Scientist: The target is a Response regulatory domain-containing protein from the Telluria group: MNQINARVLLVDDNKDAVDMVSQFLFIQRIDRRVAYNGASAVALLAEWPADIVLLDIEMPGMDGYETAIAMHALPRCAELPIVAWTGWDDPGSREAMARAHMVSRLTKPVAMAELLAMVSRFSSGDPTR

The starting design is an 83-residue minibinder: MLRYRGPFYEVFRLEKGDKVMAVRLKRVEDEDGETRFAVKLLVYNKDSDEDKPSDRVEYSKIVKDLAEAIAFVEEVADEVLNR

Backbone model:
């Protein structure tokens, strides 16, 4: 199987946890960046076009659903795959995910094989994007 | 003496076949206030209870940064998951 050649944006307010996942992706030679809140994630995406976003839902301030909606409003991001990254399947989460146009869900704590499969599934690995 | 900075929390899991390695992390400080990380790796079979000490094998290490944490994860994973 070819190496993943996608730009992955990881968004989570738990800095050590997300940085650990980021470091794991780094040794897999996956191009990735991290944001620790919704506002900074939207700003980063505007300047660094990701191929897929893994997005924590339960963030203080701007939550993951609000963040996803803001991301999709950016130029050329309307169809950006955004995967919900959540510790719990809360009531109404599927309706909220649909309104935010999220394509799938990863349950915390994540199995890294599942995360890598999700990235591969929703990003082509095409260097041209 | 290392200072406690909160509970261990599970960051991610590595799986192969019926084995799981749960990767847990905790930020600690040495006596000079320098940040370090306590890494705990719990290896168990999927059909066992990871919270039950007799059903799991534990590996642990204090490292100075997350690059070393991941190196430790990979070293143990290579030994215990890739057999």

Where do they meet?

Colleague: The binder's first two strands and first helix face a helical surface of the target that includes D16, M20, F24 and I27, along with the nearby stretch from P109 to M112. All structures and binding effects here are computed predictions, not measurements. Every edit is to the binder, and each mutant is compared with the template, the best design so far.

Scientist: Take E10P/E31D/A67L. E10 rests on target P109, E31 has no lasting contact, and A67 grazes target Q23. What happens?

Colleague: It is predicted to be harmless, and the template stays. Those contacts persist, while binder Y9 and R13 add hydrogen bonds to target D16 and the P109 backbone, respectively, without evident benefit.

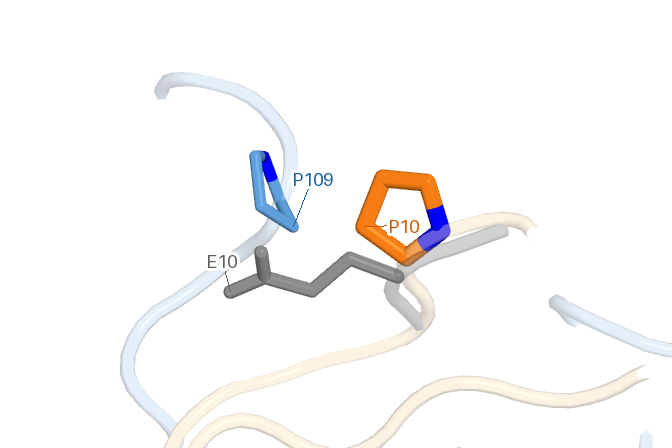
E10P beside target P109, with the old side chain gray, the new one orange and target residues blue. These views use one predicted model apiece and draw its polar contacts as dashes; the text goes by what most predictions agree on, which may be fewer bonds.

Scientist: And R27L/I70M? R27 forms a salt bridge with target D16, and I70 lies against target M20, Q23, F24 and I27.

Colleague: A large predicted loss, with no reliable binding arrangement. Leucine cannot pair with aspartate's charge, and flexible methionine may fit poorly. Either could be responsible.

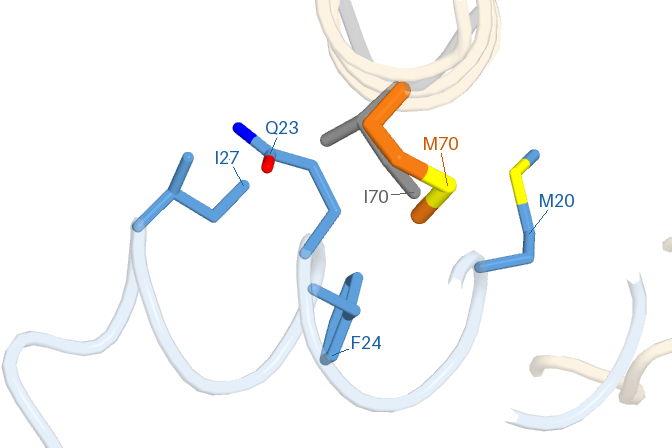
I70M overlaid on the template's pose, with target M20, Q23, F24 and I27.

Scientist: What about R13L/R24N/E74I? R13 makes backbone hydrogen bonds with target V110 and M112, R24 has no steady partner, and E74 touches target I27.

Colleague: This is predicted to be helpful and becomes the template. L13 keeps the backbone bonds and adds contact with target P109, while I74 covers target F24 and I27. Nonpolar side chains plausibly suit these greasy surfaces better than charged ones, though the edits aren't separated.

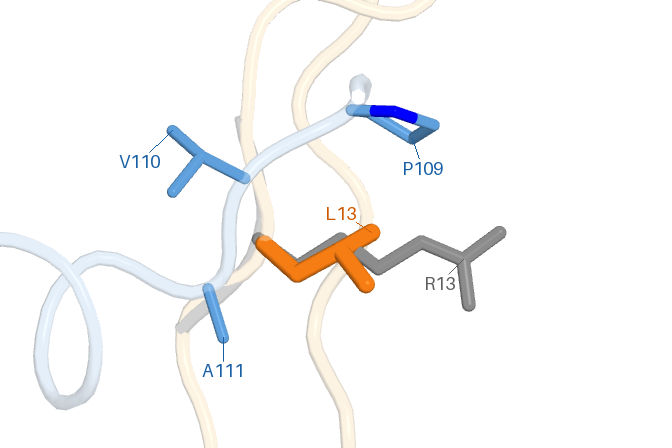
R13L with target P109, V110 and A111.

Scientist: How does E10P/V57T/I70V fare? E10 sits on target P109, V57 is off the interface, and I70 meets target M20, Q23, F24 and I27.

Colleague: It brings a predicted loss. P10 and V70 keep the same partners. Elsewhere, binder R27 gains a salt bridge to target D19, while binder Y9 leaves target A17 and binder F37 leaves target D16. These shifts give no clear explanation.

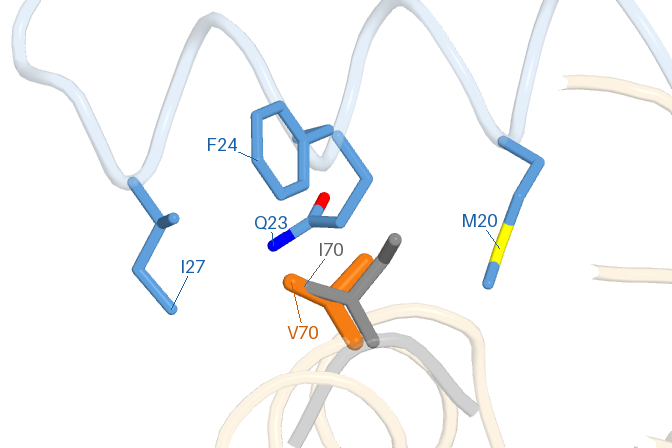
I70V among target M20, Q23, F24 and I27.

Scientist: In F12L/L25M, F12 nestles among target M20, F24, V110 and M112, and L25 touches target D16 and M20. The result?

Colleague: The pair is predicted to be harmful. M25 keeps its partners, but L12 trades target V110 for V21, and binder A69 loses target M20. Leucine may fill this hydrophobic hollow less well than a ring, although the methionine could contribute.

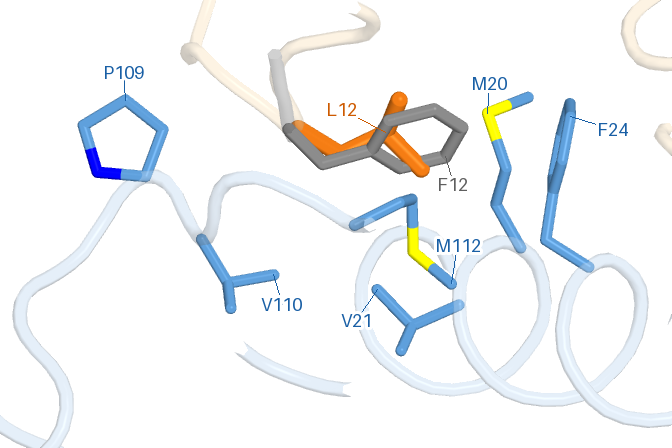
F12L with target M20, V21, F24, V110 and M112.

Scientist: And L13R/I74L? L13 touches target P109 besides making its backbone bonds, and I74 covers target F24 and I27.

Colleague: No real change is predicted, so the template stays. R13 gives up the P109 contact but keeps the bonds, and L74 covers the same patch. Position 13 seems to work mainly through its backbone, and 74 appears to accept either nonpolar shape.

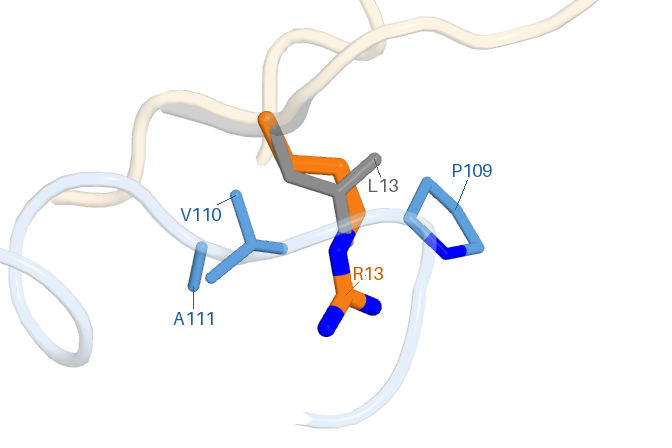
L13R with target P109, V110 and A111.

Scientist: What does F12Y/R27F do? F12 occupies the hollow by target F24 and M112, and R27 pairs with target D16.

Colleague: It is predicted to be very harmful, leaving no trustworthy complex. Tyrosine might bury an unpaired hydroxyl, and phenylalanine cannot form the salt bridge.

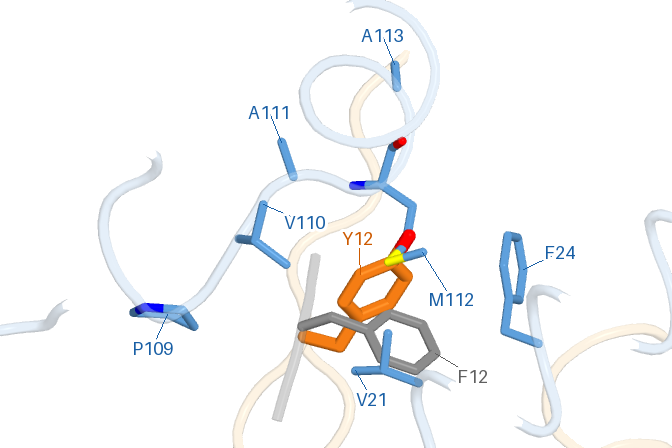
F12Y overlaid on the template's pose, near target V21, F24, V110 and M112.

Scientist: Consider L14F/R27M/L66Q. L14 contacts target F24 and M112, R27 pairs with target D16, and L66 lies on target D19 and M20.

Colleague: The predicted loss is large, and the binder's placement becomes uncertain. The charge pair is removed again, but a bulky ring at 14 or a polar amide against target M20 could also hurt.

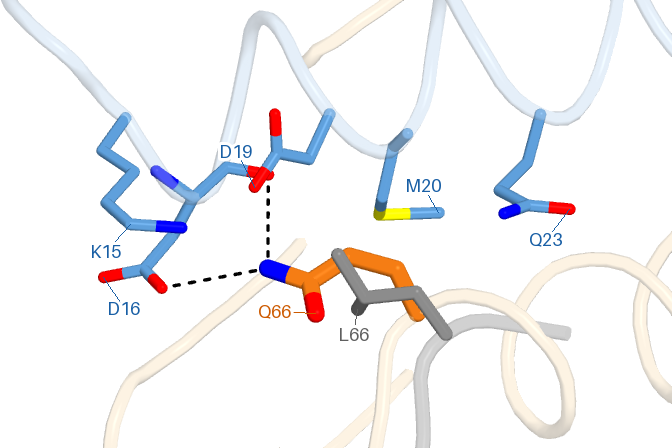
L66Q near target D16, D19, M20 and Q23.

Scientist: And V11I/E15L/L25R? V11 touches target A17 and M20, E15 brushes target A111, and L25 meets target D16 and M20.

Colleague: Here there is a large predicted loss, with no dependable binding mode. Arginine might seem suited to target D16, but it would also put charge beside M20. Crowding from isoleucine is another possibility.

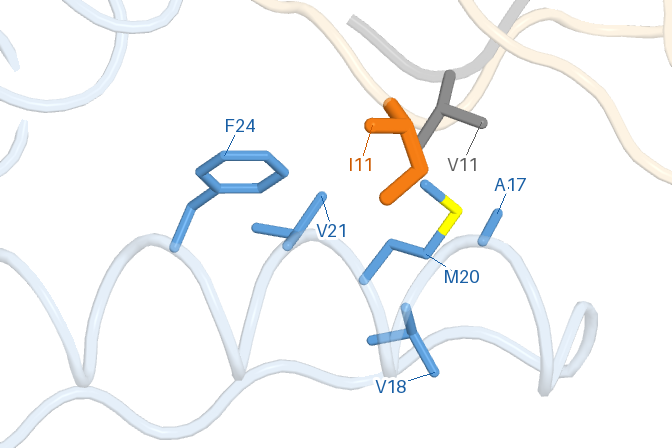
V11I near target A17, M20, V21 and F24.

Scientist: What of R5E/L13R/D51G? R5 and D51 sit in loops without steady target contact, while L13 touches target P109 and bonds to V110 and M112.

Colleague: These are predicted to be harmless but aren't kept. The backbone bonds again survive, and both loop positions stay off the target. Binder L66 gains target D16 and binder V11 loses target M20, with little apparent consequence.

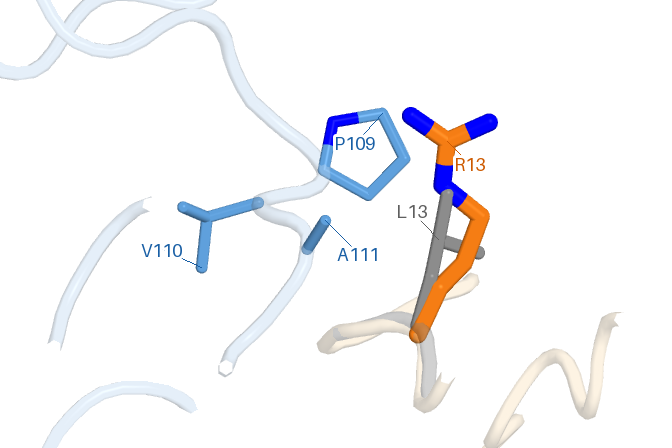
L13R beside target P109, V110 and A111.

Scientist: How about Y9Q/I70V? Y9 leans on target A17, and I70 spans target M20, Q23, F24 and I27.

Colleague: A predicted gain, making this the new template. Q9 hydrogen-bonds to target N14, while binder V70 and I74 both lose target I27. Pairing two amides is a plausible benefit, especially as I70V also appeared in a losing mutant, but neither edit is tested alone.

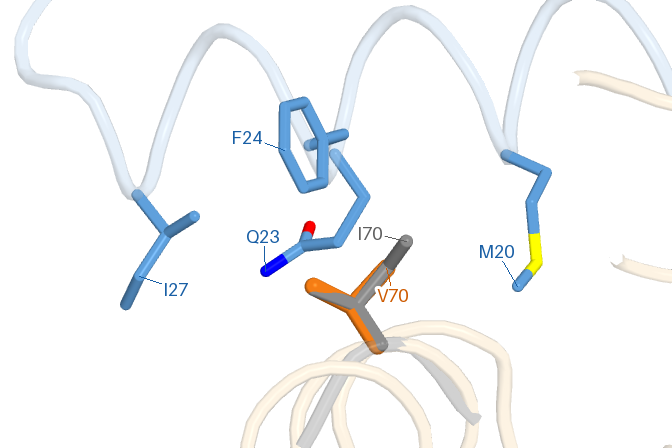
I70V with target M20, Q23, F24 and I27.

Scientist: And V23A/L66I? V23 only skims target M20, and L66 rests on target D19 and M20.

Colleague: The prediction is neutral, and the template stands. Both positions keep their contacts, though binder A69 loses target M20. Isoleucine presumably supplies much the same nonpolar cover as leucine.

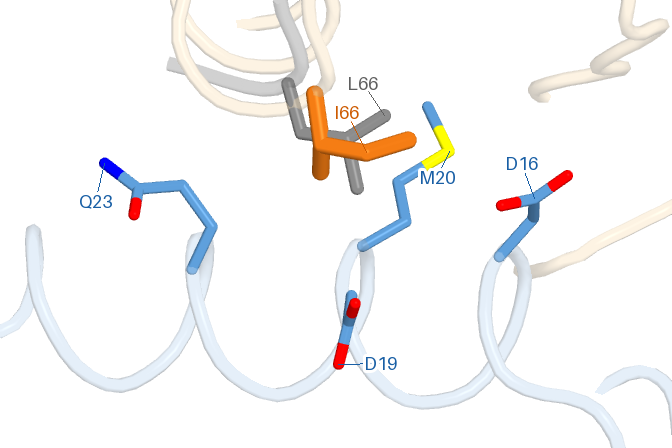
L66I with target D16, D19, M20 and Q23.

Scientist: What happens with A67L/A71R? A67 grazes target Q23, and A71 has no steady partner.

Colleague: It is predicted to be harmless and isn't carried forward. L67 settles on target Q23 and I27, R71 brushes that isoleucine, and binder A69 loses target M20. Extra contact at this edge seems to count for little.

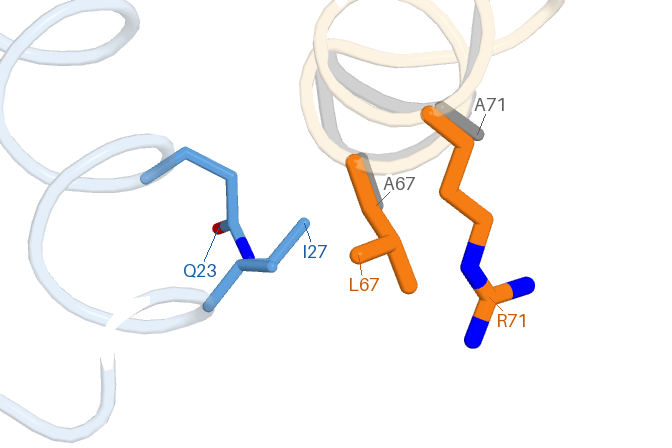
A67L/A71R with target Q23 and I27.

Scientist: And E10P/V57T/A67L? E10 touches target P109, V57 is off the interface, and A67 skims target Q23.

Colleague: That combination is predicted to be very harmful. The edited positions keep their contacts, but binder Q9 loses its bond to target N14 and binder I74 leaves target F24. E10P and A67L were tolerated together earlier, and both mutants containing V57T lose, so threonine may disturb the binder's sheet. The template has changed too, so this remains a guess.

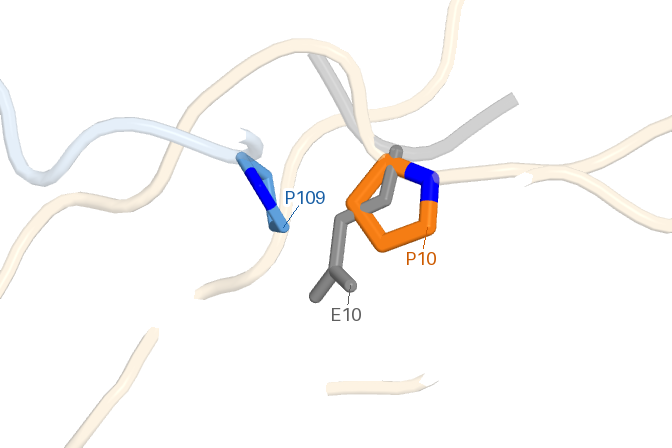
E10P against target P109.

Scientist: What about E10L/R27Q? E10 lies on target P109, and R27 makes the salt bridge to target D16.

Colleague: The outcome is a large predicted loss. L10 still touches the proline, but Q27 hardly reaches the aspartate. Every mutant replacing R27 fares far worse, which suggests the charge pair matters, although other edits always accompany it.

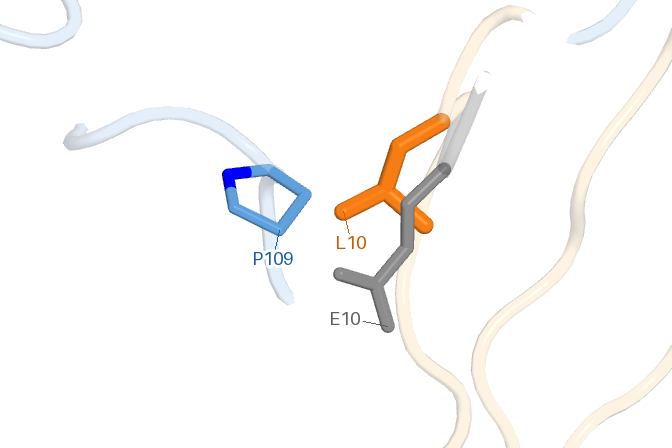
L10 replacing E10 beside target P109.

Scientist: And F8P/E15I/A67L? F8 has no lasting target contact, E15 brushes target A111, and A67 grazes target Q23.

Colleague: This is predicted to be harmful, even though I15 and L67 sit more closely on those partners and binder V70 and I74 regain target I27. The contacts don't explain it. Proline might strain the loop leading into the first strand.

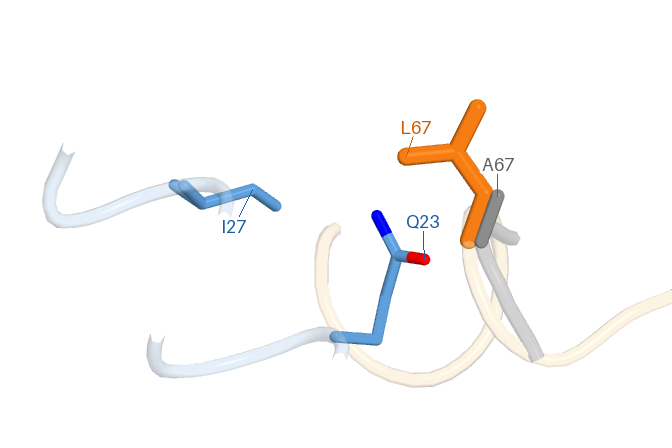
A67L with target Q23 and I27.

Scientist: Which design comes out best?

Colleague: The one carrying Y9Q/R13L/R24N/I70V/E74I, which has a confidently modelled interface and is predicted to bind better than the start: MLRYRGPFQEVFLLEKGDKVMAVNLKRVEDEDGETRFAVKLLVYNKDSDEDKPSDRVEYSKIVKDLAEAVAFVIEVADEVLNR

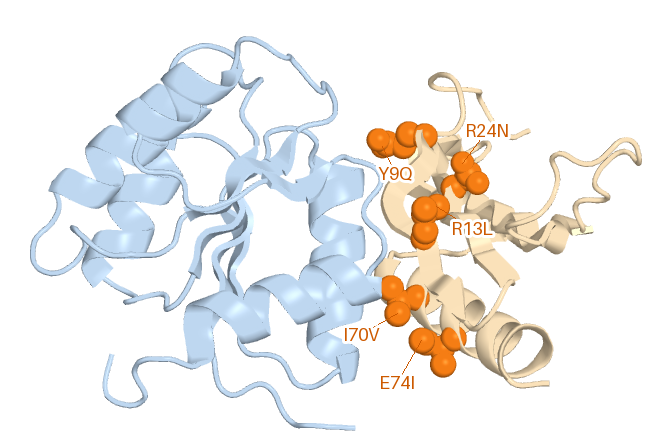
The final complex, with the target pale blue, the binder pale orange and side chains that differ from the start as orange spheres.

Scientist: So what does this target want from a binder?

Colleague: The predictions favor a strand whose backbone at position 13 bonds to target V110 and M112, with either leucine or arginine as the side chain. They favor nonpolar cover over target M20 and F24, from phenylalanine at binder position 12 and aliphatic residues at 11, 14, 25, 66, 70 and 74. Beside that patch, they favor arginine at 27 facing target D16, and probably glutamine at 9 facing target N14.

Since the edits come in groups, the cautions are inferences. Avoid removing binder R27, replacing F12, or putting polar side chains at 25 and 66, and be wary of V57T. Extra bulk around target Q23 and I27 brings no predicted gain.